# Reshaping a minibinder against an ester cyclase

The starting design is a 65-residue minibinder that rests its strands, a long loop and a helix against an ester cyclase from Actinomycetes.

Target sequence: MAAGSIPEIETTVRRFYEALTTGDSILVDQALAPEWEAVPPLRSGPGAEGWKTSVAHLRGVFPDLRVTIEDIVFSGDRVVVRSVSRGTHTGELLGVRGTGKQIEFRAIDIHRLENGRIVQTWHLEDYFGIALQIGLTFIPAP

Starting binder: SKKKDENIKLFKLWKDGKGPYVVVLIIKDGEPDIKAFDLNDMLFEVPISEEDRKEALEIVKEYLE

Computed backbone of the complex, before any changes:
Amino acid sequence: MAAGSIPEIETTVRRFYEALTTGDSILVDQALAPEWEAVPPLRSGPGAEGWKTSVAHLRGVFPDLRVTIEDIVFSGDRVVVRSVSRGTHTGELLGVRGTGKQIEFRAIDIHRLENGRIVQTWHLEDYFGIALQIGLTFIPAP
Amino acid sequence: SKKKDENIKLFKLWKDGKGPYVVVLIIKDGEPDIKAFDLNDMLFEVPISEEDRKEALEIVKEYLE
Repeated sequence: MAAGSIPEIETTVRRFYEALTTGDSILVDQALAPEWEAVPPLRSGPGAEGWKTSVAHLRGVFPDLRVTIEDIVFSGDRVVVRSVSRGTHTGELLGVRGTGKQIEFRAIDIHRLENGRIVQTWHLEDYFGIALQIGLTFIPAP
Repeated sequence: SKKKDENIKLFKLWKDGKGPYVVVLIIKDGEPDIKAFDLNDMLFEVPISEEDRKEALEIVKEYLE
């Protein structure tokens, strides 16, 4: 199915990130197909409903979460987004109670669109950088 | 030893093709505890077996001084 024009695709993709910044589930429904696939799969569950759960959880950790798109690349039915998230570590993350630190974390998403909605997102998040910023360290394993 | 930091983070544990998950050592009120997270979605804690918990504590015991 057609992905849409670049302006339409860009509008849809920007709603995905605005949903993170605002917590507005209507924006999730406007951006994602109901049977949207996360790659890798989310522990919050399948589809757009799973993403709404993940957004709510993330905003519980960072109530002031703000996501900025730094770069967006269009190629056919695919859109690659480089983003930066910023927020104050307030809720529990990785077992660590809120530290009050302002943190910044980066992600790369590869979205595939059909019929004006995102049907699949490949996601990579810098959890290593998050862990270091909230005061965790890493030790070698045997 | 002296008073320790409350959060000491540690390493990926992969067993029997299950995983990967990240194991975090938490020192709370002077007591160690182990939590595990799915490396592919680290927002949510995952259960860890007693065997894996003991193994994780063994791995990190030299760092608990």

The binder's long loop forms a salt bridge from Asp38 to target Arg43, sets Met42 against target Leu94 and Tyr127, and lays Leu43 and Phe44 on target His57. On the strands, Lys35 pairs with target Glu92 and Lys9 touches target Thr137, while the helix meets target Ile139 and Pro142.

All structures and outcomes here are predictions, untested by experiment. Residues belong to the binder unless marked as the target's, and each trial modifies the best design so far.

## Trial 1

V22I/L25Y/L39F ranks higher than the start and is carried forward. None of these positions holds a steady target contact, before or after. Elsewhere, Lys28 gains a salt bridge to target Glu92 and a hydrogen bond to the backbone of target Gly95, and Asp29 pairs with target Arg97. The larger side chains may act indirectly, by adjusting the binder's own packing.

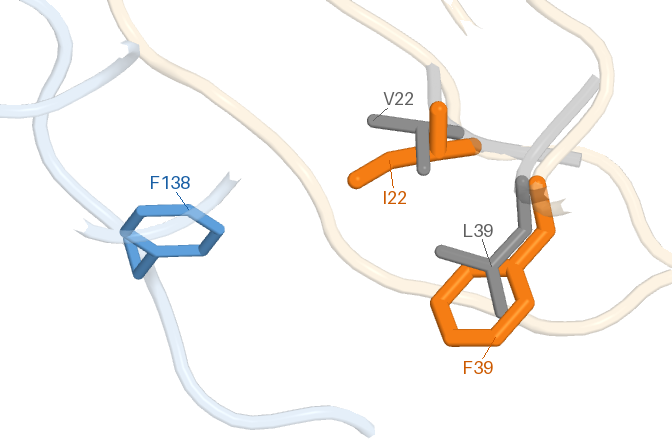
L39F and V22I are shown with old side chains in gray, new ones in orange and target Phe138 in blue. In every panel, a dashed line is a polar contact in that particular model; some don't hold up in repeat predictions, and the text doesn't count them.

## Trial 2

K3R/D5L/N7Y/V24I is expected to reduce affinity. Leu5 finds target Val96 and Leu136, Ile24 keeps valine's contact with target Leu136, and positions 3 and 7 remain peripheral. The polar links just gained by Lys28 and Asp29 disappear, which may outweigh the added hydrophobic contact.

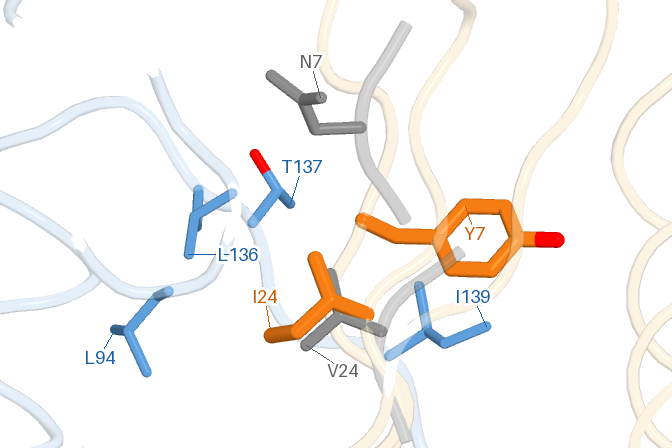
N7Y and V24I appear with target Leu136, Thr137 and Ile139, the old binder overlaid on the new pose.

## Trial 3

K9T/V24F/M42I ranks far lower. Previously, Lys9 shared a backbone hydrogen bond with target Thr137, Val24 touched target Leu136, and Met42 lay against target Leu94 and Tyr127. The variant cannot be placed reliably, so its contacts offer no explanation.

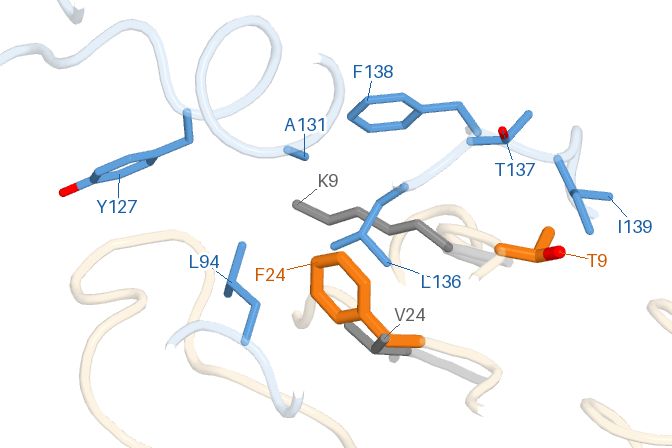
K9T and V24F are shown with target Leu94, Leu136 and Thr137.

## Trial 4

A large reduction in affinity is expected from N7M/F11W/K35L/L43Y. No dependable binding arrangement emerges. Leucine cannot reproduce Lys35's salt bridge to target Glu92, and tyrosine may be too bulky where Leu43 met target His57 and Leu58, but neither effect is isolated.

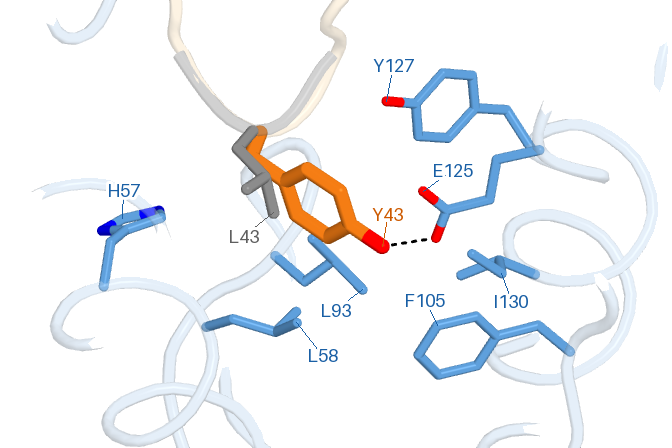
L43Y is drawn among target His57, Leu58, Leu93 and Tyr127.

## Trial 5

K12R/K28E/E62K is expected to enhance affinity and becomes the best design so far. Arg12 reaches target Ile139 and Ala141, where lysine made no lasting contact, and Phe11 settles against target Phe128, Ala131 and Leu132. Position 28 gives up its polar links, Asp29 loses its salt bridge, and position 62 stays off the interface. Burying the Phe11 ring plausibly repays those losses, though no single substitution can be credited.

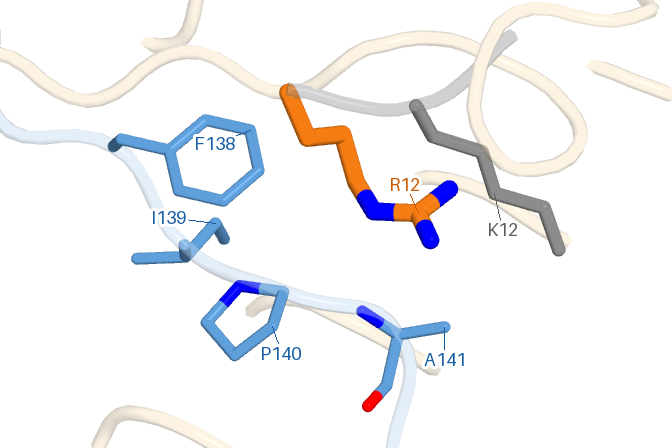
K12R appears beside target Phe138 through Ala141, the old binder overlaid on the new pose.

## Trial 6

With L10R/R12M/Y25R/K35R, the design ranks far lower. Arg35 preserves the salt bridge to target Glu92, but the binder shifts: Arg10 takes over Lys9's backbone bond to target Thr137, and Met12 bonds to target Thr137 and Ile139 as Phe11 did. Position 25 also leaves target Ile139. The first strand seems to have slipped into a less favorable alignment.

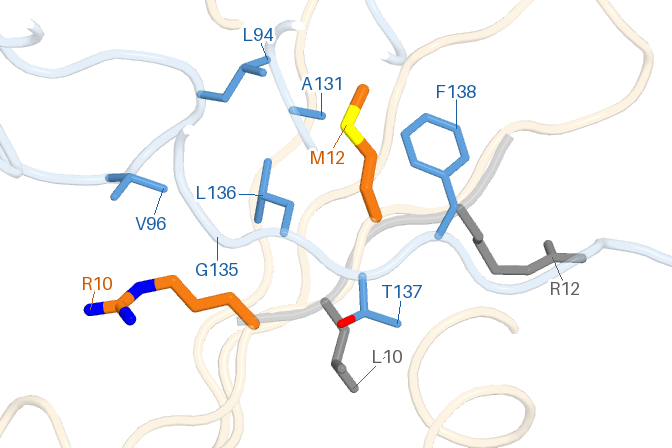
R12M and L10R are shown with target Leu94, Val96, Leu136 and Thr137.

## Trial 7

L10H/F11P/R12F/M42P is expected to reduce affinity sharply. Positions 10 to 12 all lose their hold on the target, and Pro42 retains target Tyr127 but not Leu94. Proline has no backbone amide hydrogen and suits strands poorly, so F11P probably disrupts the pairing with target Thr137 and Ile139.

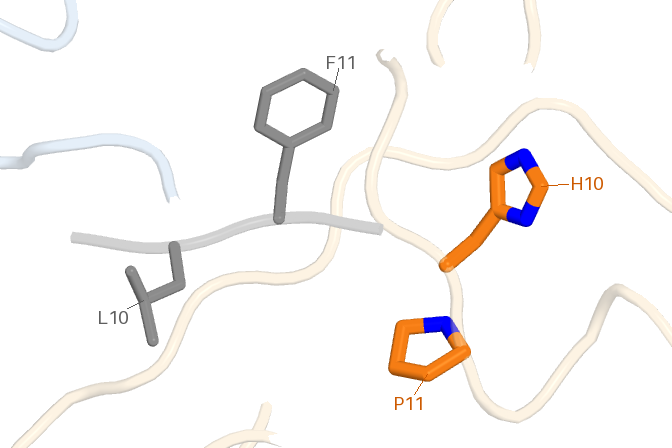
F11P and L10H appear with the old binder overlaid on the new pose and no target residue near enough to draw.

## Trial 8

The loop variant D41Q/M42L/L43K/F44W ranks much lower. The original loop hydrogen-bonded through Asp41 to the backbone of target Arg43 and rested Phe44 on target Arg43, Ser44 and His57. Changing consecutive side chains may spoil that fit, although the new placement is too uncertain to interpret.

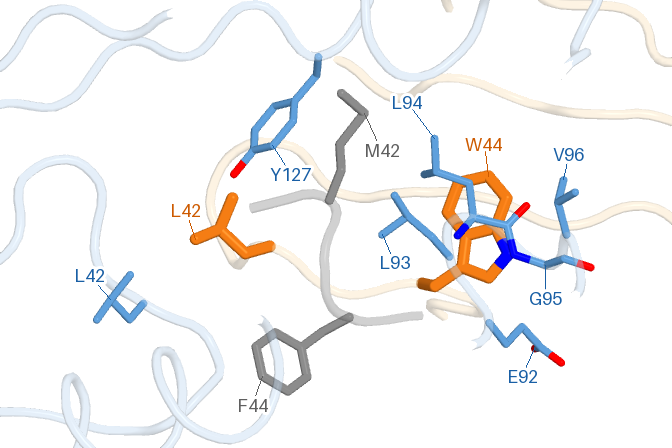
F44W and M42L are overlaid on the earlier design's pose, near target Leu42, Leu94 and Tyr127.

## Trial 9

W14F/M42I/I48L ranks lower. Ile42 keeps methionine's partners and adds target Ile130, while positions 14 and 48 have no steady target contact in either form. However, Phe11 loses target Phe128 and Ala131, and Leu10 loses target Thr137. A looser first strand may cost more than the loop gains.

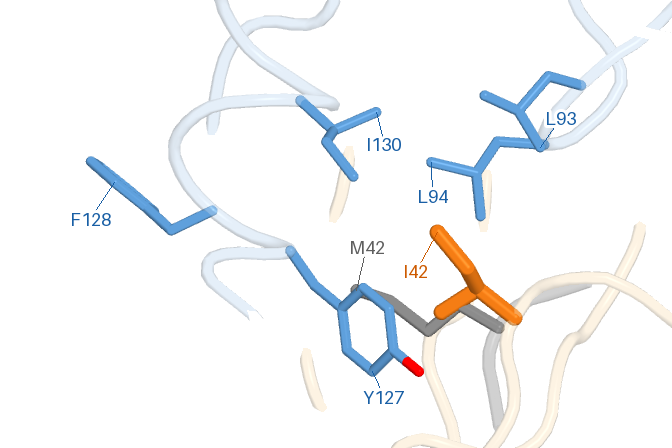
M42I is shown with target Leu94, Tyr127 and Ile130.

## Trial 10

Predicted affinity is greatly reduced by L10F/F11L/D38E. Leu11 preserves the backbone hydrogen bonds but no longer reaches target Phe128, Ala131 or Leu132. Phe10 loses target Thr137, and Glu38 keeps the salt bridge to target Arg43 without aspartate's close packing. This suggests that polar bonds need well-fitted side chains around them.

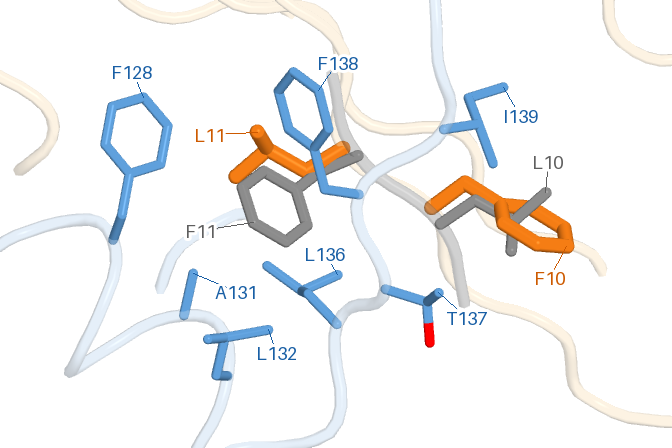
F11L and L10F appear with target Phe128, Ala131, Leu132 and Ile139.

## Trial 11

R12K/D33E/M42I is expected to reduce affinity. Lys12 only grazes target Ala141, whereas arginine lay against both it and target Ile139. Ile42 keeps methionine's contacts, and position 33 stays clear of the target. Glu28 gains a salt bridge to target Arg97, apparently too little to offset Phe11 leaving target Phe128 and Leu132.

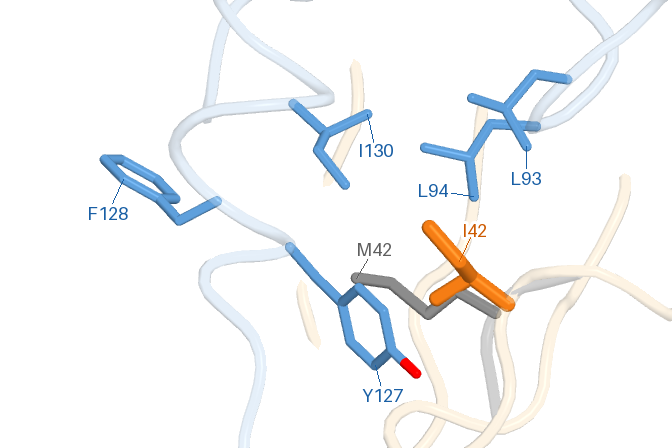
M42I is drawn beside target Leu93, Leu94 and Tyr127.

## Trial 12

K9L/F11M/V24R/M42I ranks far lower. Leu9 and Met11 merely brush the target, losing both the backbone pairing and the packing of their predecessors. Arg24 hydrogen-bonds to the backbone of target Leu94 and Gly95, and Ile42 adds target Ile130, but these seem poor compensation for the first strand's grip.

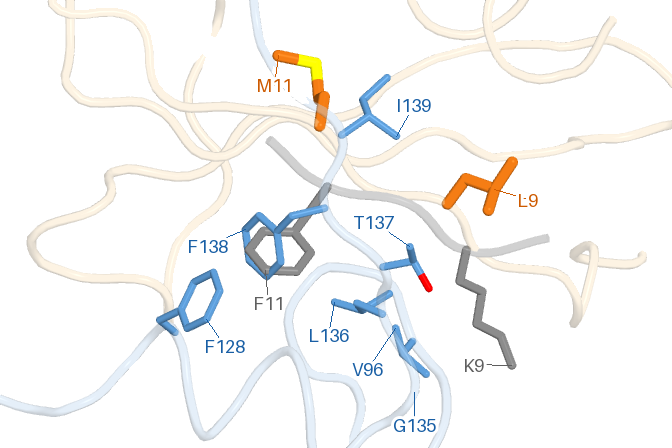
F11M and K9L are shown with target Phe128, Thr137 and Phe138.

## Trial 13

K4S/R12M/D16L/I26V leaves the ranking essentially unchanged and is not kept. Met12 lies against target Ile139 and Ala141 just as arginine did, suggesting that this contact depends more on side-chain packing than on charge. The other substituted positions have little or no target contact, before or after.

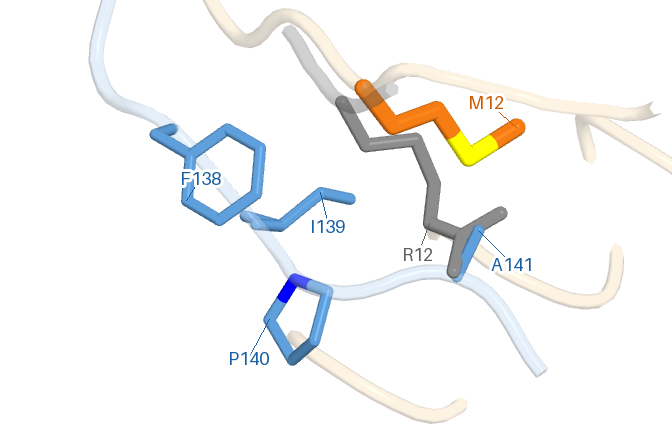
R12M appears alongside target Phe138 through Ala141.

## Trial 14

L10M/L13Y/F37M/I59T is expected to reduce affinity greatly. Met37 still meets target Leu94, but Met10 loses target Thr137, Tyr13 loses a faint contact with target Phe138, and Thr59 only skims target Pro142. Phe11 also parts from target Leu132 and Thr137. Several modest packing losses may add up.

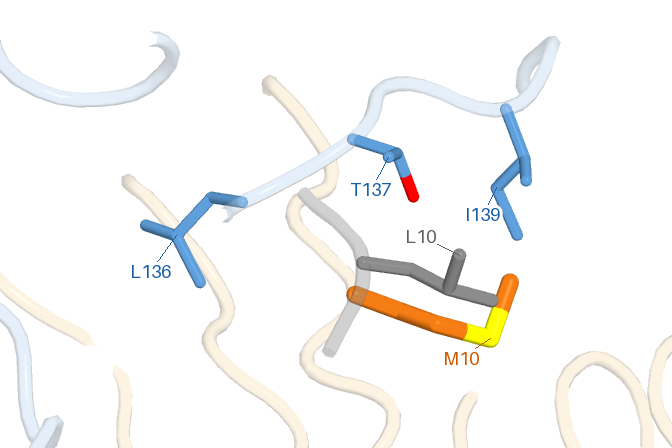
L10M is shown with target Leu136, Thr137 and Ile139.

## Trial 15

A much lower ranking follows I26E/D38M/F44M/Y63M. The substitutions remove the charge that paired with target Arg43, the Phe44 ring beside that same arginine, and the Tyr63 ring on target Ile139. Any of these could matter, but no trustworthy complex is predicted from which to judge.

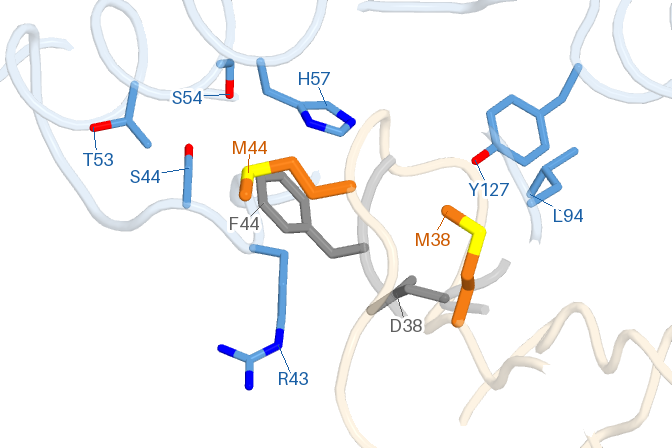
F44M and D38M appear with target Arg43, Ser44 and His57.

## Trial 16

I8L/K15D/M42I/I48L ranks higher and is carried forward. Branched Ile42 adds target Ile130 to methionine's contacts, while the other substituted positions have no steady target partner. Elsewhere, Val24 gains target Leu136 and Leu43 gains target Ser54. Trial 9 also contains M42I/I48L yet ranks lower, so the difference lies in adding I8L/K15D, retaining Trp14, or both.

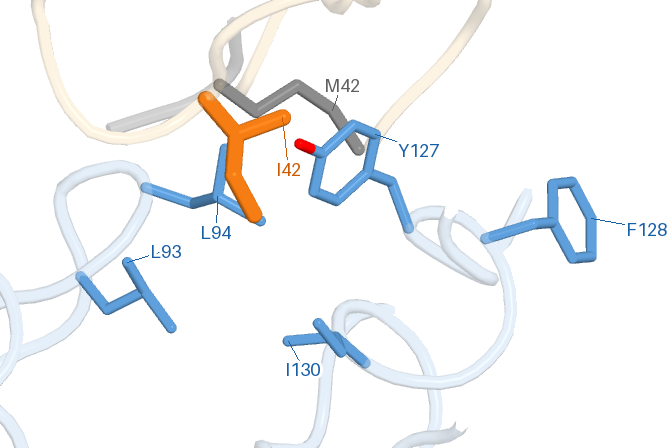
M42I is drawn among target Leu94, Tyr127, Phe128 and Ile130.

## Trial 17

F37Q/D38Q/I42V is expected to reduce affinity severely. The binder's position becomes uncertain, so only the old contacts offer clues. Gln37 puts a polar group where a ring met target Leu94, Gln38 cannot form a salt bridge with target Arg43, and Val42 may underfill the space by target Tyr127 and Ile130.

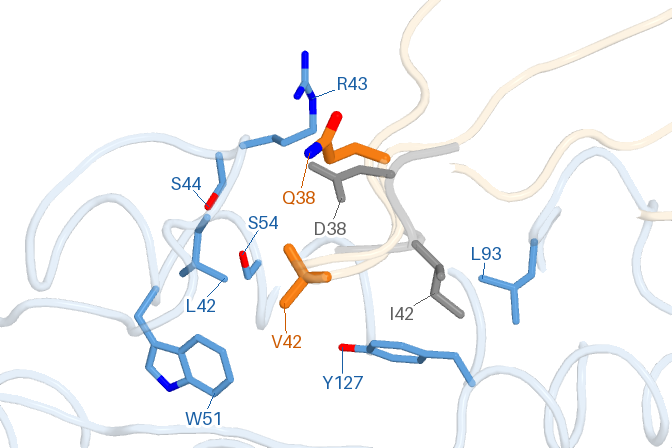
I42V and D38Q are overlaid on the earlier design's pose, near target Arg43, Leu93 and Tyr127.

## Trial 18

K9L/R12M/I22V/K62E ranks lower. Leu9 loses the backbone bond to target Thr137, Met12 leaves target Ile139, and Val22 scarcely reaches target Leu94, while position 62 stays out of contact. Phe11 also loses target Phe128 and Ala131. Since R12M is tolerated in trial 13, its effect probably depends on the surrounding sequence.

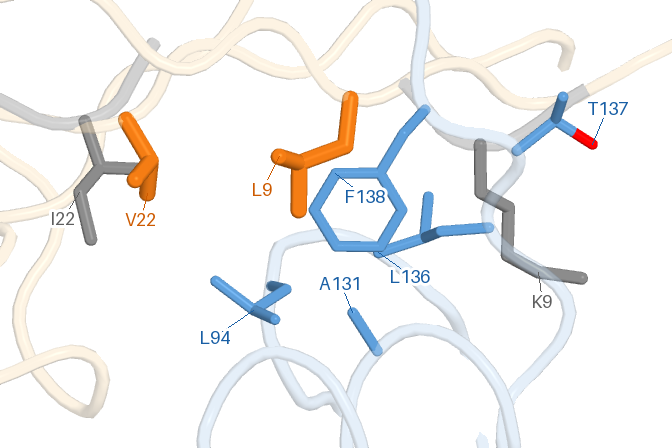
K9L and I22V appear with target Leu94, Leu136 and Thr137, the old binder overlaid on the new pose.

## What this target wants from a binder

The best design overall comes from trial 16 and ranks far higher than the start, with a confidently predicted interface. It combines V22I/L25Y/L39F, K12R/K28E/E62K and I8L/K15D/M42I/I48L.

Final binder: SKKKDENLKLFRLWDDGKGPYIVVYIIEDGEPDIKAFDFNDILFEVPLSEEDRKEALEIVKKYLE

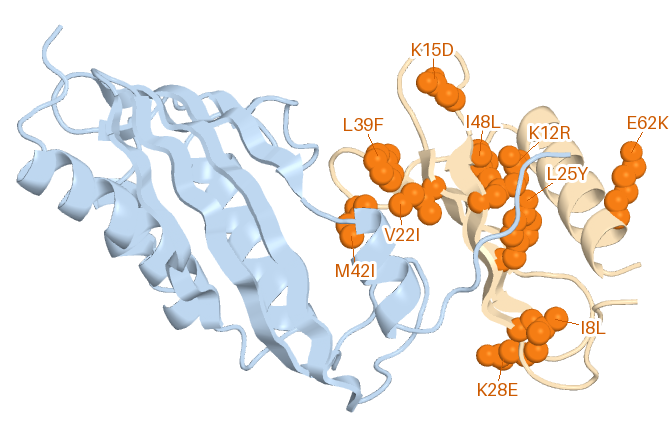
The final complex shows the target in pale blue and the binder in pale orange, with side chains that differ from the start as orange spheres.

The predictions favor a first strand that pairs, through the backbones of Lys9 and Phe11, with the target segment from Thr137 to Ile139. Phenylalanine at position 11 also covers the hydrophobic patch of target Phe128, Ala131 and Leu132. Beside it, leucine at 10 and a long side chain such as arginine at 12 lie against target Ile139.

They also favor a closely fitted loop, with acidic Asp38 and aromatic Phe44 at target Arg43, Leu43 at target His57, and hydrophobic isoleucine or methionine at 42 against target Leu94 and Tyr127. Nonpolar Ile22, Val24 and Phe37 gather around target Leu94, while Lys35 and Glu28 complement the charges of target Glu92 and Arg97. On the helix, Ile59 and Tyr63 cover target Pro142 and Ile139.

Because the substitutions come in groups, these preferences are inferences. The predictions argue against replacing Lys9, Leu10 or Phe11, putting proline in the paired strand, or stripping the loop of its charge and aromatic ring. New contacts elsewhere do not rescue the variants in which the first strand loosens.